# Nanobody side chains at a site on phosphoglycerate mutase

A tryptophan flanked by leucines sits in a loop of phosphoglycerate mutase from Cyanophyceae, the target of this nanobody series. The site around it combines hydrophobic loop residues, a helix bearing basic and nonpolar side chains, and a cluster of arginines, histidines and glutamates.

Target sequence: MGQTVWIARHGIRLDFVNPAWLKTAERFYDSPLSVDGFKQAQALGRYLKGKEVVHIFCSPFLRTVQTAHCIAEILDLQVKVESGLSEFLFPLWLPPGAEEFSIEKLAVLFPRIDQKYTSFVRAKYPEITLQQIRERAGNTADNLVKHFSETILIVGHEASVVGAVQGLVNQVPSLNASKLCCLFKVVQSDLEWNLENHDYTPNPEGDSSHLPLTYYRNHLKRRLQTIWD

Starting nanobody: DVQLVESGGGLVQPGGSLRLSCAASGFTLSDYDMGWFRQAPGKEREFIGAIAWFSDFIFYAISEKGRFTISRDNSKNTLYLQMNSLRPEDTAVYYCAKDNATLGRDDPGFAYWGQGTLVTVSS

Computed backbone of the complex, before any changes:
């Protein structure tokens, strides 16, 4: 009997649809979900109902915790926060310390967090290359399937989702994880992992299609300049 | 069309210096994160450093700190890499790269590359 691993990217980010949030946010690189992002997470939870998911793992970044927690509420499960699924820790995007989190503080906001779970892989700032984050996420996925034999869900970011799939499946073709809340299905058969042809993305367009790119970039520019002052 | 053309490579003796240029066309260079990479024979492409679109901040790989300097000239739409105290292990094809800075981009790093310029450090 083979294991199934579901691997999803987080939903639509608030900063993508309301860049004014960036003006006052302390952790501007740790955007929460937008309203439509929450709707995507809920739709994904309904889709996964009856798929026998037993464990949910997510990145410590707020948008991934919110996505996983919405799904956990629908599935009546806990959420295991795993540092190895963290965002790409590139210095032009994120400051030192962006990868740090307090499980206790998260659990106050997210009651379904399993506070006894300890990460298998520690994300370490900085990361410079795509290979580094993909190897980190792949090693993380490998550790998870070695320690959990039931059906699992992994919730991450574009690069960590790709890395997780690549760590399990040999000879993976080019993957496109650019859609918010996109979902991949990986199945073990005869001790080999295979990516199934799976094309599910809840509400793929969302609200972000209306926002001018220059408006977002101007707000982001002002905050990025504060990282290295 | 986006184009990146590296130049200034060549043969140099150990301890020497070279200045590489990357002429950009089809976009305004200062609107994007720009980087320098290199690839030695039989090895994977290696990051040297990058200059941010949002300021004059430059991040260097630890191994190249102090020997290499990245700069840009916006009036010429050109990125530079000044390399000093060159060693035989610096022999590689050097590439400049442009980041894909679009909304909703979570794809890491640099998406567009030049053809490269060969640097050979040998006596």

All structures and outcomes described here were computed, and no affinity was measured. Residues are numbered sequentially along each chain, without an antibody numbering scheme.

In the starting model, the binder's CDR2 residues W53 and F54 lay against the target helix carrying K221 and L224, while its F57 and F59 met target L92 and P91, respectively. In CDR3, D106 formed salt bridges with target R9 and R13. Each change was made to the baseline, the best design up to that point, and judged against it.

## P108V

Replacing the binder's P108 with valine left predicted binding about the same. The CDR3 proline had rested against target F88, whereas valine only grazed F88 and L130. New contacts elsewhere, from binder D33 to target F90 and binder F37 to target I128, may have offset the looser fit. The starting design remained the baseline.

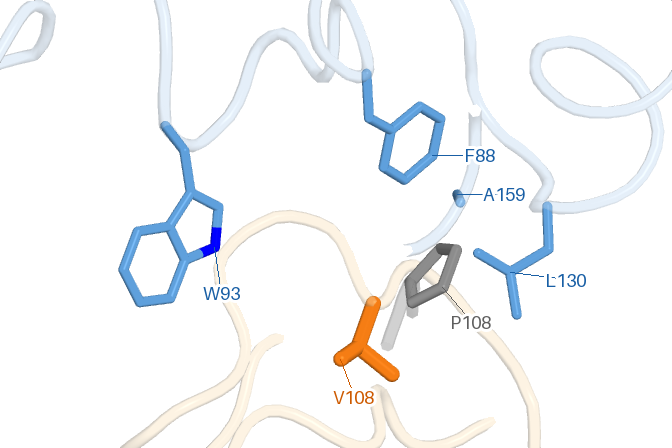
P108V beside target F88, W93, L130 and A159, with the old side chain in gray, the new one in orange and target residues in blue. Only one of the repeated predictions is pictured each time, with dashes for its possible hydrogen bonds; the text goes by what most predictions agree on, which may be fewer bonds.

## F57W

The CDR2 change F57W made little difference to the modelled interface. Tryptophan kept phenylalanine's contacts with target L92 and W228 and added a hydrogen bond to the W228 backbone. However, binder F54 lost contact with target W228, and binder F59 with target I128, so gains and losses may have cancelled. The change was not kept.

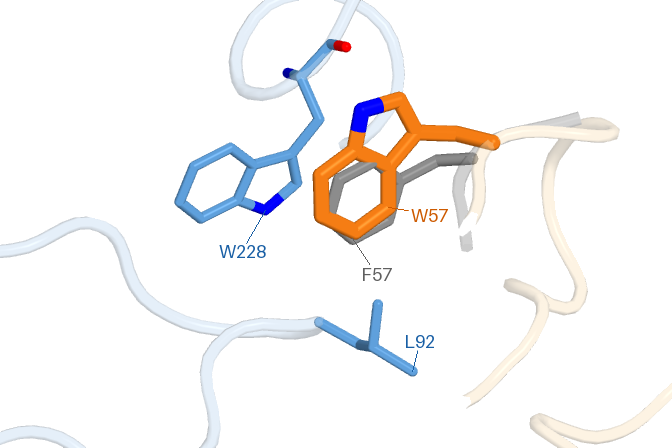
F57W with target L92 and W228.

## A101W

A101W, in CDR3, was predicted to strengthen binding. Alanine had scarcely reached target R217, but tryptophan lay against W93 in the target loop and L213, Y216 and R217 in the helix. The broad indole probably helped by burying surface that a methyl group could not cover. Elsewhere, binder R105 gained contact with target E158, while binder F54 and P108 parted from target W228 and F88, respectively. This design became the baseline.

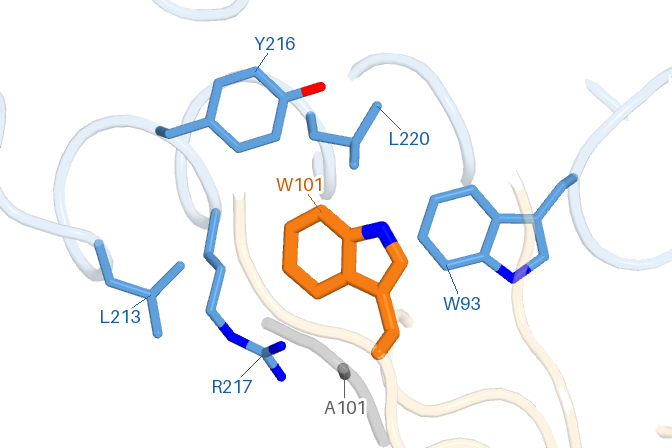
A101W among target W93, L213, Y216, R217 and L220.

## F54H

With F54H in CDR2, the modelled interface improved. Phenylalanine had contacted target L92, K221, L224 and Q225, with a hydrogen bond from its backbone to Q225. Histidine preserved that bond, lay against K221, L224 and W228, and added a hydrogen bond to the backbone of L92. A ring with polar nitrogens plausibly suits a place where target backbone is accessible among side chains.

In CDR3, binder D106 and P108 gained contacts with target H157 and F88, respectively, and W101 lost its contact with target R217. F54H was carried forward with A101W.

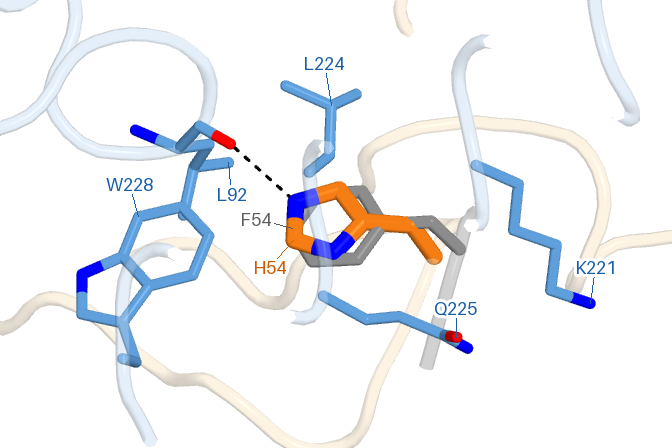
F54H with target L92, K221, L224, Q225 and W228.

## R105F

Predicted binding was weaker after R105F. The CDR3 arginine had lain alongside target E158 and formed a salt bridge with it. Phenylalanine touched E158 and S178 but could not pair with the charge, and binder D106 lost contact with target H157. A bulky aromatic ring may be poorly suited to this polar spot. The baseline kept its arginine.

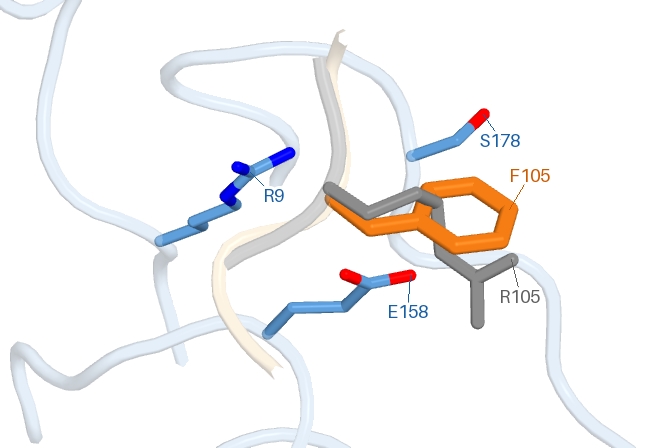
R105F near target R9, E158 and S178.

## A50V

The modelled interface deteriorated sharply with A50V. Valine made fuller contact with target L92, which the CDR2 alanine had only brushed, and binder F37 and W101 also gained contacts. Yet binder H54 lost its hydrogen bonds to target L92 and Q225, along with its contact with L224. The branched side chain may have crowded the target loop enough to unseat H54. Alanine was retained.

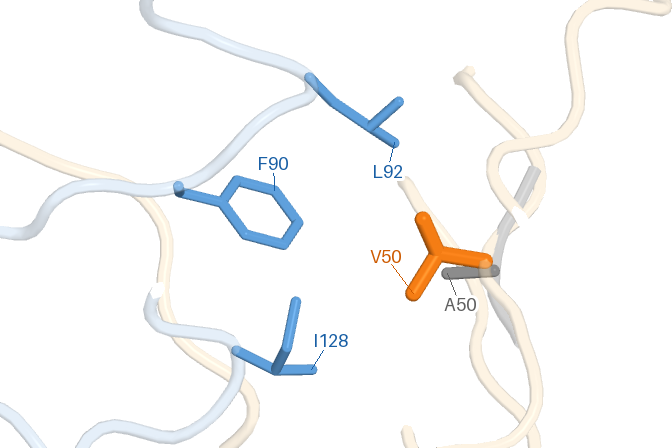
A50V with target F90, L92 and I128.

## A52M

A52M was predicted to weaken binding greatly. This CDR2 alanine had sat against target L92; methionine met K221 instead, and the nanobody shifted on the target. Although new contacts formed, the hydrogen bonds from binder D31 to target R217 and binder D33 to target W93 disappeared, and binder W53 left target L224. The space beside L92 was probably too small for a long side chain. The change was discarded.

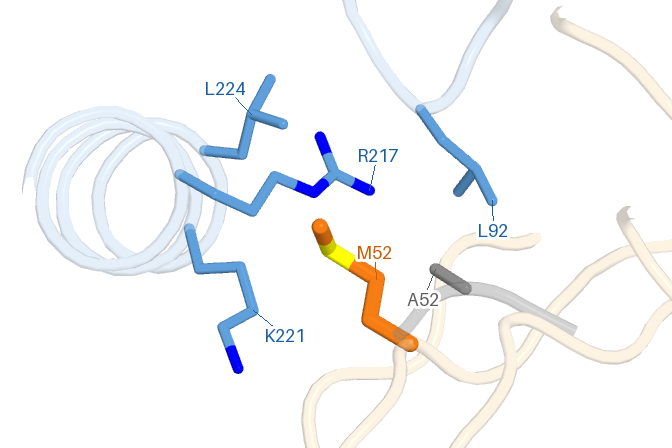
A52M with target L92, R217, K221 and L224.

## D107V

Predicted binding became much stronger with D107V. The CDR3 aspartate had contacted target F88, L130 and A159 and formed a hydrogen bond to the A159 backbone, but its negative charge lay close to target E87 and E158. Valine settled against E87, F88, F90, W93 and L94, a largely hydrophobic stretch of the target loop.

Relief of charge repulsion and burial of nonpolar surface probably both contributed, although this change could not separate them. Elsewhere, binder F37, W53 and W101 gained contacts with target T129, W93 and R217, respectively, while binder F59, L103 and D106 lost some of theirs. D107V joined A101W+F54H in the baseline.

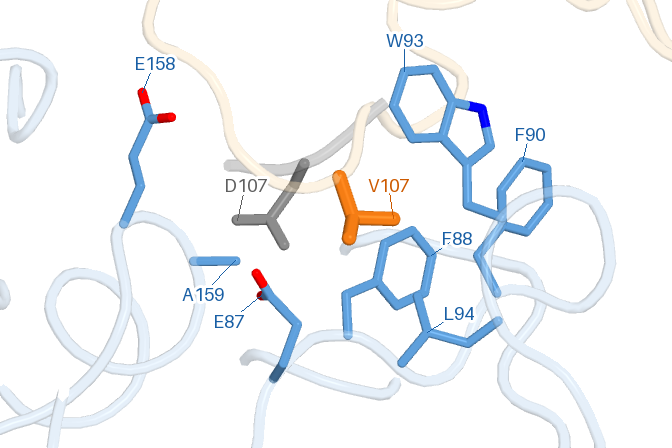
D107V among target E87, F88, F90, W93, L94, E158 and A159.

## G109V

G109V left the modelled interface about as favorable as before. Valine rested on target F88 and L130, which the CDR3 glycine had hardly reached. Binder D31 gained a salt bridge with target R217, while binder R105 fitted less closely against target E158. The added hydrophobic contact brought no evident net benefit, and glycine stayed.

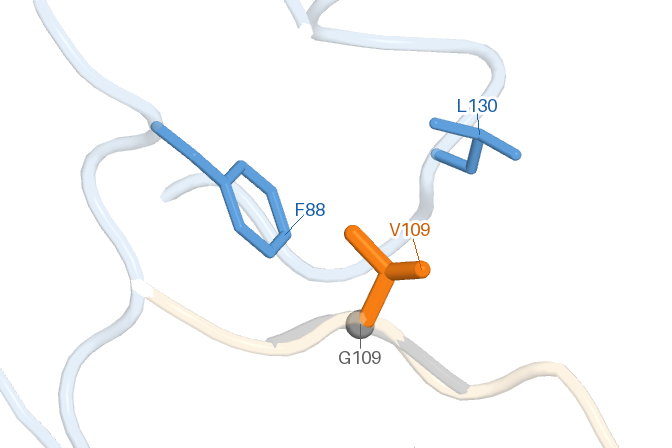
G109V beside target F88 and L130.

## H54T

After H54T, predicted binding was much weaker. Threonine still touched target K221, L224 and Q225, but histidine's hydrogen bond to the L92 backbone was gone, as was the bond from the binder backbone to Q225. Contacts around binder D106 and P108 also rearranged. Together with the phenylalanine comparison, this suggested that position 54 benefits from a polar group long enough to reach the target loop. Histidine remained in the baseline.

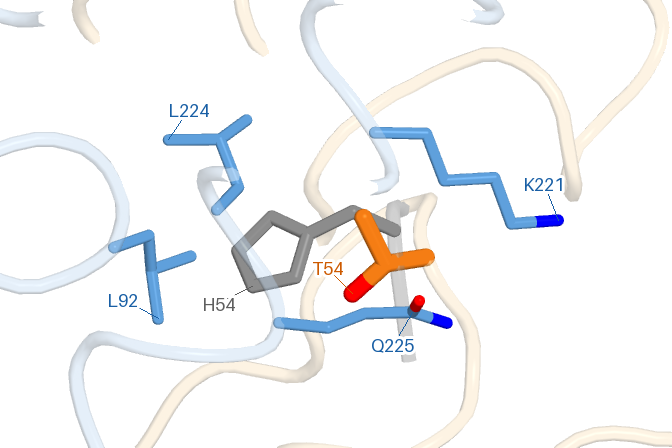
H54T with target K221, L224 and Q225.

## P108R

P108R caused a large deterioration in the modelled interface. In this baseline, proline lay against target W93, whereas arginine made only glancing contact with W93 and L130. Despite some gains elsewhere, binder W53, H54 and D106 lost close contacts with target W93, Q225 and R13, respectively. Since valine had been tolerated in the starting design, arginine's length or charge seemed a likelier cause than the loss of proline itself. The change was dropped.

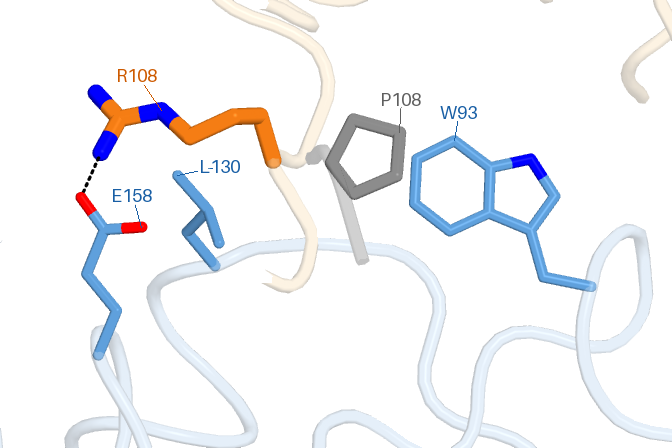
P108R near target W93, L130 and E158.

## S55T

The CDR2 change S55T was predicted to weaken binding. Serine had only skimmed target Q225, while threonine engaged K221, Q225 and W228. Its neighbor H54, however, lost its hydrogen bonds to target L92 and Q225 and its contact with L224. As with A50V, a little extra bulk appeared to gain local contact at the histidine's expense. Serine was kept.

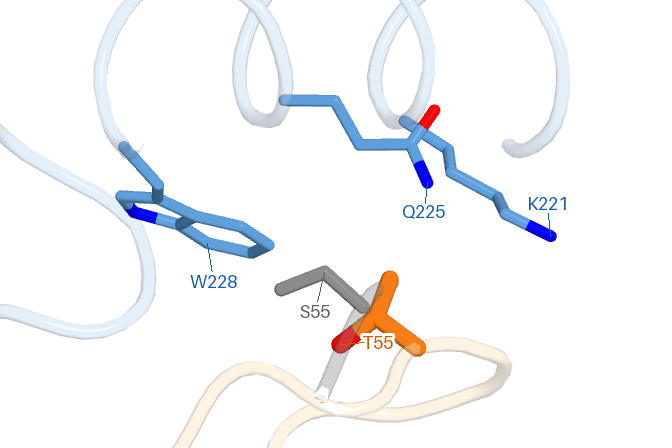
S55T with target K221, Q225 and W228.

## F57L

Predicted binding was essentially unchanged by F57L. Leucine met target L92 and W228 just as phenylalanine had. With tryptophan also tolerated earlier, this position appeared to accept hydrophobic side chains of several shapes, aromatic or not. The baseline retained F57.

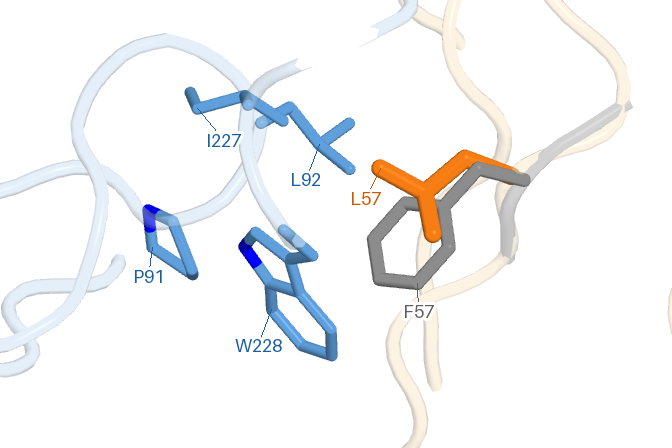
F57L beside target P91, L92, I227 and W228.

## R105S

With R105S, the modelled interface deteriorated severely. Serine replaced arginine's salt bridge and close fit against target E158 with a hydrogen bond, and binder D106 also formed new hydrogen bonds with E158. Farther away, binder A52 lost contact with target L92, and binder W53 with target W93. The polar rearrangement in CDR3 may have disturbed the seating of CDR2. The change was not adopted.

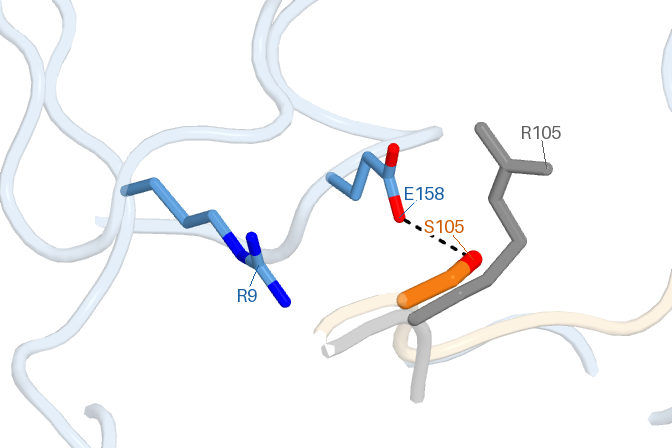
R105S with target R9 and E158.

## F59M

F59M, in CDR2, made predicted binding far weaker. Methionine kept phenylalanine's contacts with target P91 and I128 and added L92. Among the shifts in CDR3, binder D106 lost its close fit against target R13 and came against the like-charged E87. A rigid, flat ring may fit position 59 better than a flexible chain, but the contacts did not clearly explain so large an effect. Phenylalanine stayed.

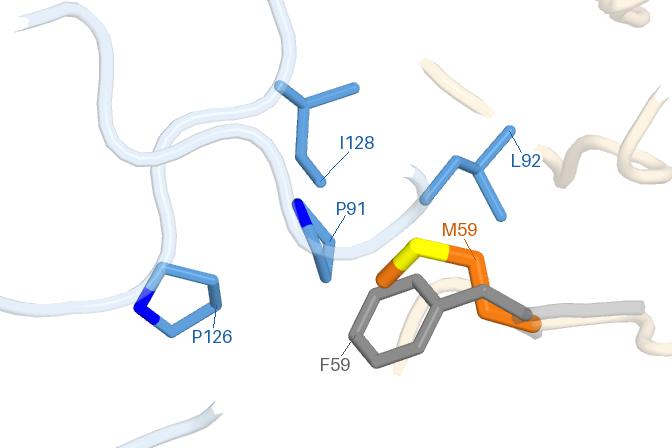
F59M among target P91, L92, P126 and I128.

## R105I

R105I was predicted neither to strengthen nor to weaken binding appreciably. Isoleucine gave up the salt bridge with target E158 and only brushed R9 and F16. Binder D31 gained a salt bridge with target R217, which may have compensated, while binder D106 fitted less closely against target R13. The charge pair at position 105 thus appeared dispensable, and its loss alone could not explain the phenylalanine and serine results. The baseline was left as it stood.

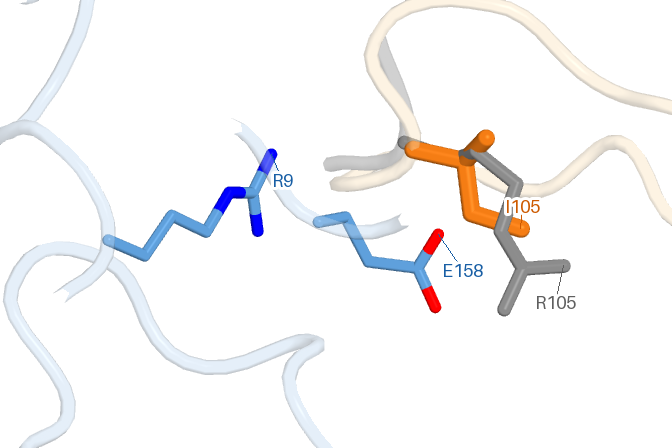
R105I near target R9 and E158.

## A101W+F54H+D107V

The best design overall carried A101W+F54H+D107V. Its interface was modelled with confidence, and its predicted binding was much stronger than that of the starting nanobody.

Final sequence: DVQLVESGGGLVQPGGSLRLSCAASGFTLSDYDMGWFRQAPGKEREFIGAIAWHSDFIFYAISEKGRFTISRDNSKNTLYLQMNSLRPEDTAVYYCAKDNWTLGRDVPGFAYWGQGTLVTVSS

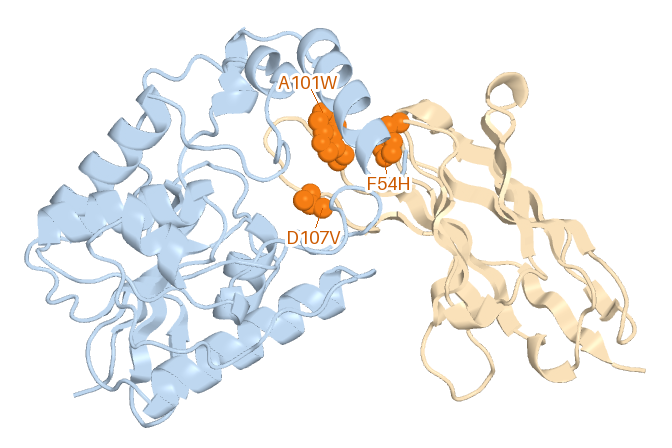
The final complex, with the target in pale blue, the binder in pale orange and the side chains introduced by A101W+F54H+D107V as orange spheres.

## What the target asks of a binder

The predictions favored a binder that covers the target's hydrophobic loop from F88 to L94 while also engaging the helix from L213 to Q225. The largest gain came from a compact nonpolar side chain, valine, at binder position 107. A large aromatic at 101 spanned loop and helix, and histidine at 54 combined contact with the helix and a hydrogen bond to the loop backbone.

Among the other binder positions, the models preferred phenylalanine to methionine at 59 and accepted several hydrophobic residues at 57. Position 105 did comparably well with arginine or isoleucine, but worse with phenylalanine or serine. Binder W53 lay across target W93 and the helix, and binder D106 formed salt bridges with target R9, R13 and R63. Neither was varied, so their importance is inferred from contacts alone.

The predictions argued against a negative charge at binder position 107, arginine at 108, and added bulk at 50, 52 or 55. At those small CDR2 positions, the larger side chains made contacts of their own while hydrogen bonds elsewhere in the interface were lost.